Interviewer: What chemical problem does this site pose?

Designer: The target is endoribonuclease L-PSP from Geoglobus acetivorans, possibly just one domain of it. The site spans helices and loops where acidic and basic side chains lie among aromatic rings and small polar groups. A binder has to cover the greasy parts while accommodating the charges beside them. All structures and outcomes here are computed, so each verdict comes from a prediction and none from an assay.

Interviewer: The target sequence is: MKRINSEDVPKAGPYSHAVEAGKLIFLSGQIPPDDVKNAEFEEKVEKTLKNVGKILASAGADFSQVVKVTVYLRDVSKFGRFNEIYRQYFPHEPARSVVEVSALPKDAELMIEVIALKED

The starting binder, a nanobody, is: QVQLVESGGGLVQAEGSLRLSCLVSGDISSKYILGWYRQAPGKQREFVARIIANGDTAYADSVRGRFTISKDNSKKTLYLQMGSLQPEDTAVYYCRLVTKYRYWGQGTQVTVSS

Predicted structure:
Amino acid sequence: MKRINSEDVPKAGPYSHAVEAGKLIFLSGQIPPDDVKNAEFEEKVEKTLKNVGKILASAGADFSQVVKVTVYLRDVSKFGRFNEIYRQYFPHEPARSVVEVSALPKDAELMIEVIALKED
Amino acid sequence: QVQLVESGGGLVQAEGSLRLSCLVSGDISSKYILGWYRQAPGKQREFVARIIANGDTAYADSVRGRFTISKDNSKKTLYLQMGSLQPEDTAVYYCRLVTKYRYWGQGTQVTVSS
Repeated sequence: MKRINSEDVPKAGPYSHAVEAGKLIFLSGQIPPDDVKNAEFEEKVEKTLKNVGKILASAGADFSQVVKVTVYLRDVSKFGRFNEIYRQYFPHEPARSVVEVSALPKDAELMIEVIALKED
Repeated sequence: QVQLVESGGGLVQAEGSLRLSCLVSGDISSKYILGWYRQAPGKQREFVARIIANGDTAYADSVRGRFTISKDNSKKTLYLQMGSLQPEDTAVYYCRLVTKYRYWGQGTQVTVSS
């Protein structure tokens, strides 16, 4: 088991950004960074996905190796707006779940977690 | 229908620079990921850099700060500008396109002499 942490993504707790186990890479759920706390929903989604991408890169992977995405939204009525950003990062259409939740850490509007597959 | 053709590889001395190109031909989706991967002899193919259609980029830790990925949409060409090259960068470099389908180029050899 290999622990992976990106120098470019904040880490605020007792977890790794990602853990590699066998052929799978499990990323910790990412919420919008503090510098977009007052931004529009779309920018929060974009910054969250960019941090996912940085963690993937530190794991030697990119978005195309993601096989499962789980999305936690505070407000599922924003699903359409979420999708407009999401599809830019996942043209290969990995498996996905989207759920509405009553609360997220730091009162975040969304959290995204992914599982990726190591390259060949 | 889609083809990827790499060029720009060659022999270069350590600390040198090289620019790789990848020509993308065929009709492709407006949503995609373009990237560079490399494979040294006896090693697994590894991620180098990628750019998505909206311009977002990411780099493997081993090349960050030395390599720059970019694209020219009008020329349908992906670039990798490689600077401060080291012998450890010696590999076959592959262009990769991901839409709903995955496409690979045939690769271009980069050899960095000490």

Numbering runs sequentially along each chain, without an antibody scheme. Would the D56E variant, in CDR2, be a stronger or a weaker candidate for binding?

Designer: Weaker, the prediction suggests. The binder's Asp56 lies against the target's Lys50 and Tyr89, while glutamate keeps only Lys50. The charge is unchanged, so the extra length may be what spoils the fit. The starting design remains the running best.

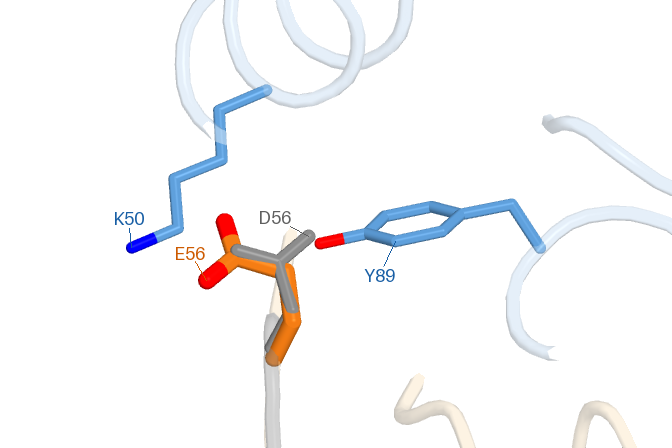
D56E beside the target's Lys50 and Tyr89, with the old side chain gray, the new one orange and target residues blue. Dashes in these pictures mark polar contacts in a single prediction; the text counts only contacts that most of the models share.

Interviewer: Could R96V, in CDR3, cost the binder some of its grip?

Designer: No, the predicted grip stays about as before. Arg96 hydrogen-bonds to the target's Ser64 and forms a salt bridge with Glu119, and valine has no lasting contact. However, the binder's Arg102 gives up its bond to the Ser64 backbone and takes over the bridge, which may compensate. The replacement is not kept.

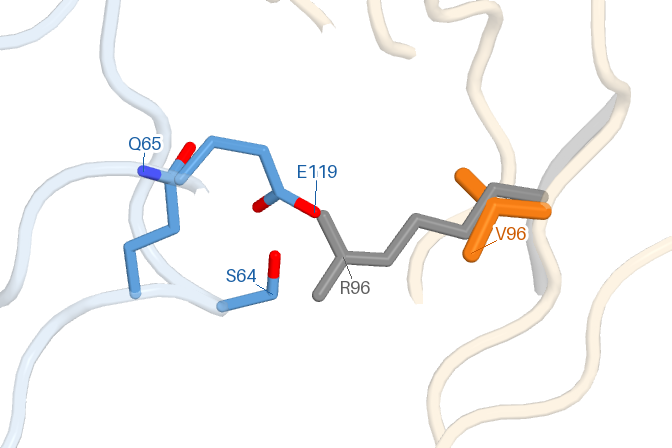
R96V with the target's Ser64, Gln65 and Glu119.

Interviewer: Does I33F, in CDR1, damage the interface?

Designer: Yes, predicted binding suffers badly. Ile33 nestles against the target's Phe63, Ser64 and Pro91. With phenylalanine, the binder can no longer be placed reliably on the target. I infer that the ring is too bulky for that space.

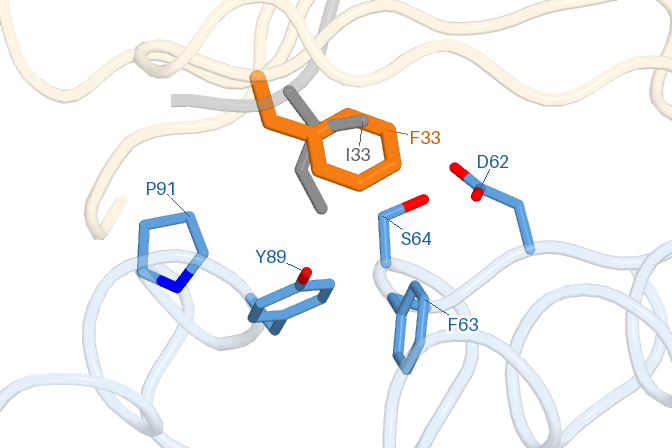
I33F with the target's Asp62, Phe63, Ser64, Tyr89 and Pro91.

Interviewer: How would you describe the impact of I33R?

Designer: Strongly negative in the prediction. Again no trustworthy arrangement emerges, so there are no new contacts to read. Arginine would bring a long, charged chain to a largely nonpolar patch that seems to suit something compact. Ile33 stays.

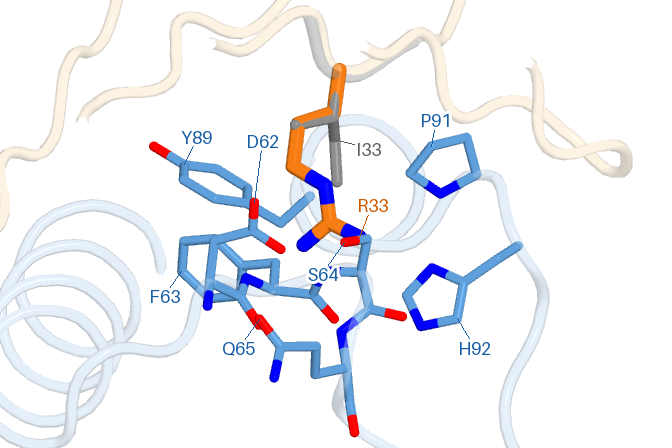
I33R, laid onto the earlier design's pose, with the target's Asp62, Phe63, Ser64, Gln65, Tyr89, Pro91 and His92.

Interviewer: Would D56Y make a stronger or a weaker candidate?

Designer: Much weaker, by the prediction. Tyrosine keeps aspartate's contacts with the target's Lys50 and Tyr89 and even adds a hydrogen bond to the Lys50 backbone. The contacts don't explain the drop, which shows that an added bond need not mean a better design.

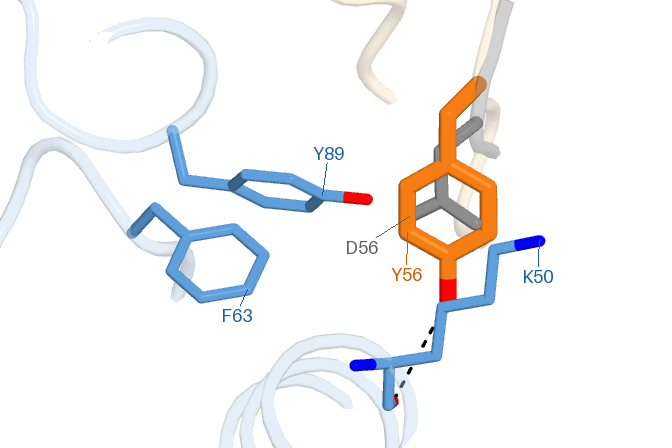
D56Y with the target's Lys50, Phe63 and Tyr89.

Interviewer: Could R102W, in CDR3, loosen the binder's hold?

Designer: No, the modelled hold is about the same. Arginine's hydrogen bond to the backbone of the target's Ser64 gives way to tryptophan resting against that residue. Neither the bond nor the charge appears essential, but the trade gains nothing and is dropped.

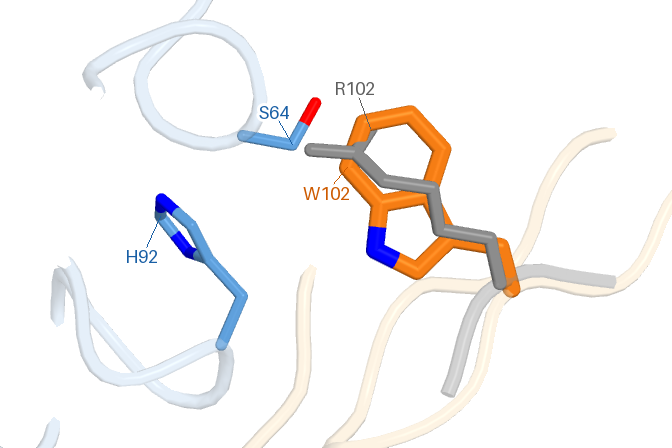
R102W with the target's Ser64 and His92.

Interviewer: Can you tell me whether Y32R, in CDR1, harms the interface?

Designer: Yes, binding is expected to suffer severely. Tyr32 only grazes the target's Gln88 and Pro91, and arginine grazes just Pro91. Meanwhile the binder's Lys31 ends up near the target's Arg87, positive against positive. Perhaps tyrosine supports the loop's shape, which would let it matter despite so little contact.

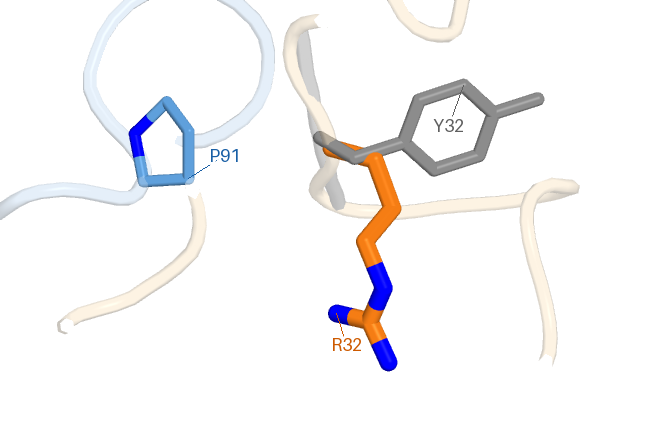
Y32R with the target's Pro91.

Interviewer: What impact does D56I have on binding?

Designer: A very negative one, as computed. Aspartate lies against the target's Lys50 and Tyr89, whereas the isoleucine variant has no dependable placement. A branched, nonpolar side chain may be a poor match for these charged surroundings. The starting design is still the running best.

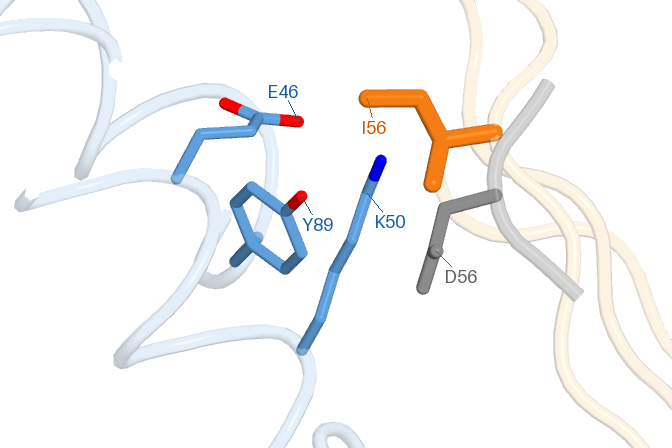
D56I with the target's Glu46, Lys50 and Tyr89.

Interviewer: Would K31P, I52L, R96K and R102H together give a stronger or a weaker candidate?

Designer: Stronger, the prediction says, and this becomes the running best. In CDR1, Pro31 keeps lysine's contacts with the target's Arg87 and Gln88 and adds Pro91. In CDR2, Leu52 meets Tyr89 as isoleucine does. Lys96 retains the hydrogen bond to Ser64 without the Glu119 bridge, and His102 rests on Ser64 instead of bonding to its backbone.

Elsewhere, the binder's Ser30 gains a hydrogen bond to the target's Gln88 as its Asn54 loses one, and its Asp61 leaves the target's Ser58. Proline could help by stiffening the loop and removing a positive charge near Arg87, but no single replacement can take the credit.

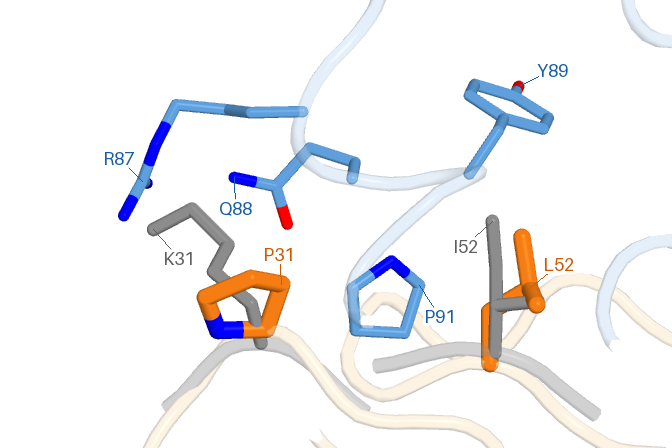
K31P and I52L with the target's Arg87, Gln88, Tyr89 and Pro91.

Interviewer: Could adding P31A, R50H, V98N and H102F cost some grip?

Designer: Yes, the predicted grip loosens sharply. Ala31 merely brushes the target's Arg87 and Pro91, where proline sits snugly. In CDR2, His50 keeps arginine's contact with Phe63 but loses Asp62. In CDR3, Asn98 keeps valine's contact with Ser64 but loses His92, which Phe102 now reaches. The thinner packing may be responsible, though the blame can't be divided. None is carried forward.

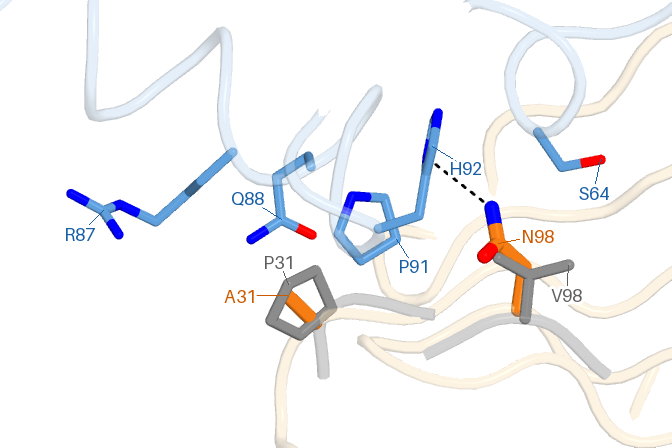
V98N and P31A with the target's Ser64, Arg87, Gln88, Pro91 and His92.

Interviewer: Does R50Y on its own damage the interface?

Designer: Yes, predicted binding suffers. Tyrosine touches the target's Asp62 and Phe63 just as arginine does, and the binder's Asp56 and Asp61 even gain hydrogen bonds, though its Lys100 loses packing against the target's Glu93. My inference is that a neutral ring cannot replace a positive charge beside Asp62.

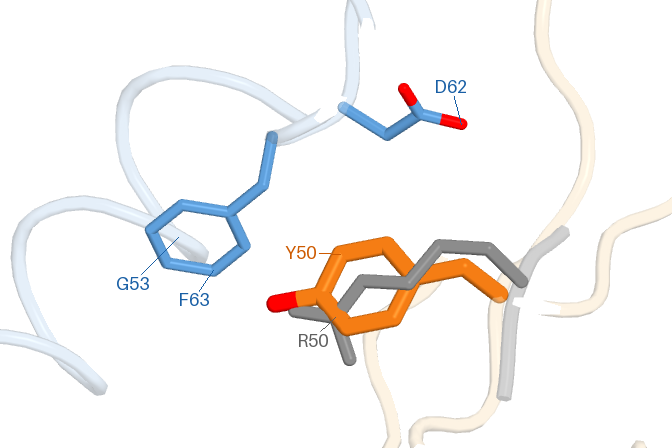
R50Y with the target's Gly53, Asp62 and Phe63.

Interviewer: How would you describe the combined impact of Y32K, R50S, Y59W and K100R?

Designer: Negative, most likely, in the model. Lys32 and CDR2's Trp59 stay marginal, like the tyrosines they replace. Ser50 hydrogen-bonds to the target's Asp62 but loses Phe63. In CDR3, Arg100 keeps the salt bridge to Glu93 and adds a backbone hydrogen bond with Pro91. The binder's Pro31 and Phe47 also lose some packing. Losing Tyr32 or Arg50 would fit the earlier results, but neither is isolated here, and the running best stands.

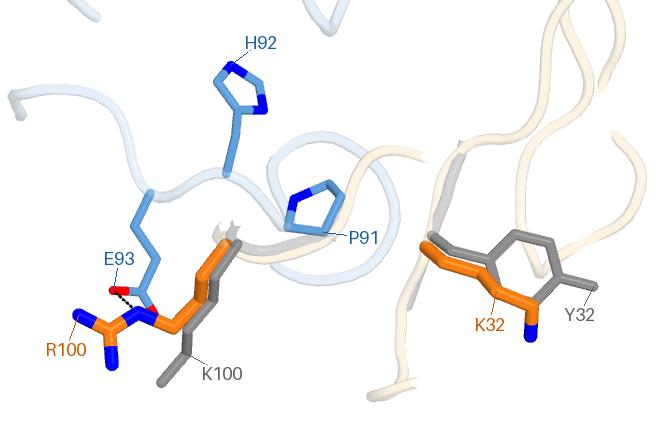
K100R and Y32K with the target's Pro91, His92 and Glu93.

Interviewer: Would D56K be a stronger or a weaker candidate?

Designer: Stronger, it seems from the prediction, and it becomes the running best. By now Asp56 only skims the target's Lys50, whereas lysine reaches Glu46. The binder's Phe47 gains a backbone hydrogen bond with the target's Gly60 and its Asp61 bonds to Ser58 again, although its Ile33 slips off Phe63 and Ser64.

A flexible, positive chain plausibly suits Glu46, though no salt bridge appears. Glutamate, tyrosine and isoleucine all lack that charge, but they sit in the starting design, so the comparison is imperfect.

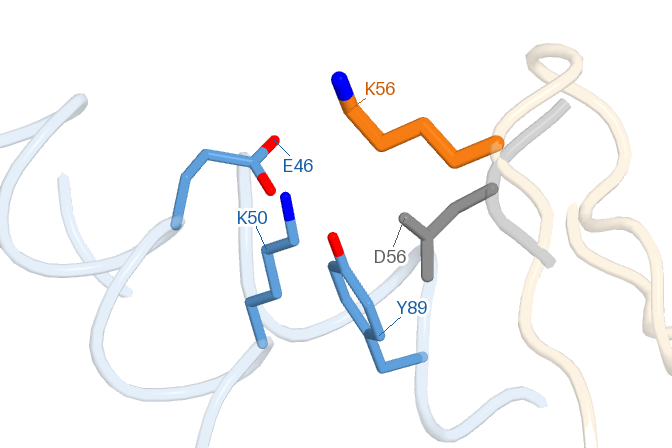
D56K with the target's Glu46, Lys50 and Tyr89.

Interviewer: Could I33V cost the binder some grip?

Designer: Yes, the computed grip loosens. Valine still touches the target's Pro91, as isoleucine does, and the binder's Val98 now joins it, but framework Gln44 loses its hydrogen bond to the target's Glu119. With larger and smaller side chains both faring worse, isoleucine seems the closest fit, and it stays.

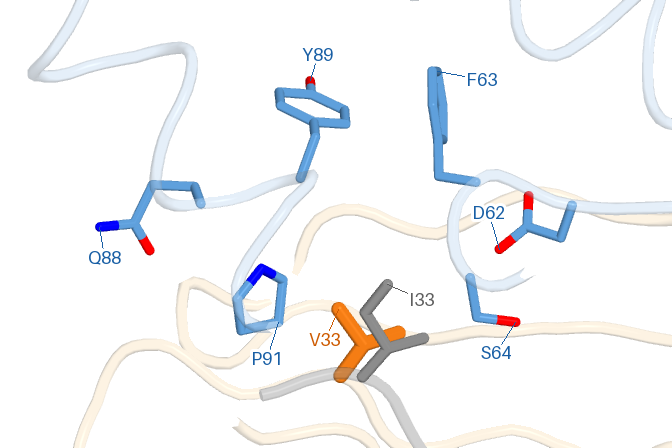
I33V with the target's Asp62, Phe63, Ser64, Gln88, Tyr89 and Pro91.

Interviewer: Is R50F damaging to the interface?

Designer: Yes, binding is predicted to suffer. In the running best, Arg50 forms a salt bridge with the target's Asp62, and phenylalanine exchanges that for contact with Phe63. The binder's Tyr37 moves its hydrogen bond from Gln65 to Asp62, and its Gln44 again loses Glu119. Every variant lacking Arg50 fares worse, which points to the value of its charge.

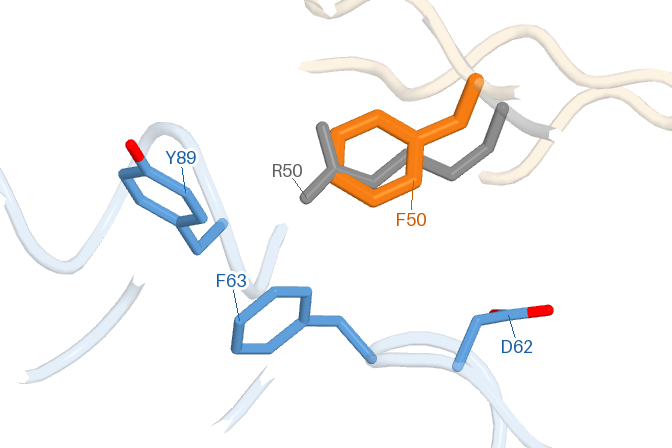
R50F with the target's Asp62, Phe63 and Tyr89.

Interviewer: And the impact of H102Y?

Designer: Negligible, as far as the prediction goes. Histidine rests on the target's Ser64, and tyrosine adds a hydrogen bond to its backbone and contact with His92. As with tryptophan, the position seems tolerant rather than decisive. His102 stays.

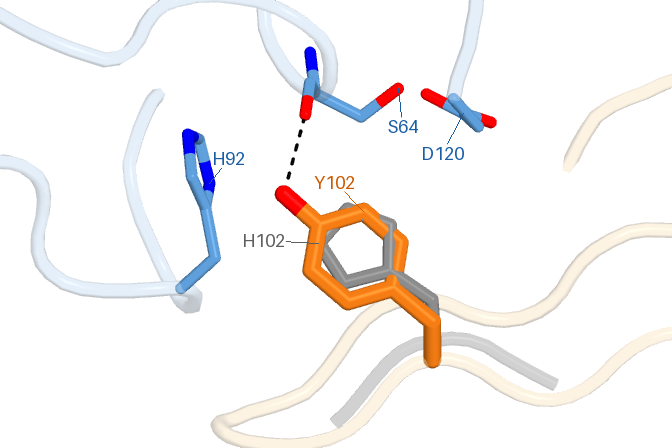
H102Y with the target's Ser64, His92 and Asp120.

Interviewer: Would A58G, in CDR2, make a stronger or a weaker candidate?

Designer: Stronger, according to the prediction, so it is kept. Neither alanine nor glycine has a persistent contact with the target, but the binder's Arg50 regains its packing against the target's Phe63. The effect is presumably indirect, with a missing methyl group or a freer backbone letting Arg50 settle.

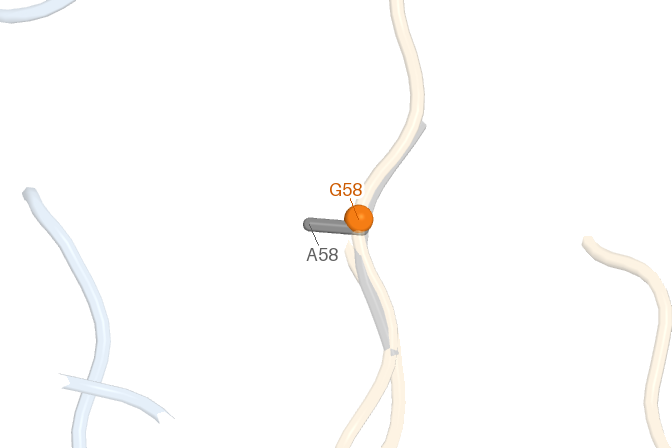
A58G, with no target residue close enough to be drawn.

Interviewer: Which design is best overall?

Designer: That variant, which carries K31P, I52L, D56K, A58G, R96K and R102H. It is predicted to be far better than the start, with a confidently modelled interface.

Its sequence is: QVQLVESGGGLVQAEGSLRLSCLVSGDISSPYILGWYRQAPGKQREFVARILANGKTGYADSVRGRFTISKDNSKKTLYLQMGSLQPEDTAVYYCKLVTKYHYWGQGTQVTVSS

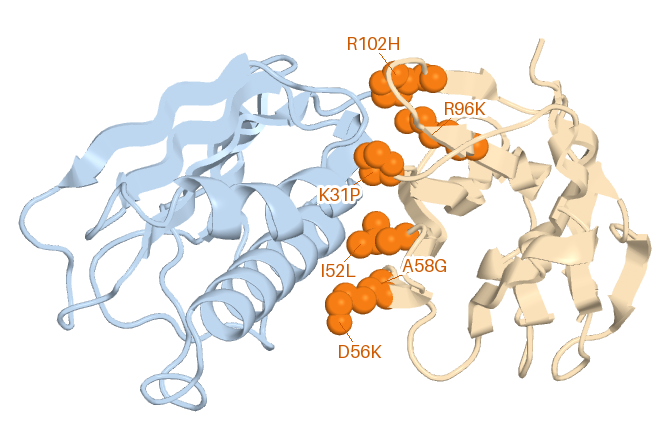
The whole final complex, with the target pale blue, the binder pale orange and the side chains that differ from the start as orange spheres.

Interviewer: So what does this target want from a binder?

Designer: The predictions favor compact, nonpolar side chains around the target's Tyr89, Pro91 and His92, supplied by the binder's Pro31, Ile33, Leu52 and Val98. They also favor positive side chains facing the target's acids: Arg50 at Asp62, Lys56 near Glu46, Lys100 at Glu93 and Lys96 at Asp120. The support is clearest for Ile33, Arg50 and Lys56, where single replacements can be compared.

The framework contributes too, with Phe47 covering the target's Ala57 and Ala61, Tyr37 bonding to Ser64 and Gln65, and Arg64 pairing with Asp8. Away from direct contact, the predictions favor glycine at binder position 58 and keeping Tyr32, while 96 and 102 tolerate change. They argue against added bulk, charge or shortening at 33, neutral side chains at 50, arginine at 32, and glutamate, tyrosine or isoleucine at 56.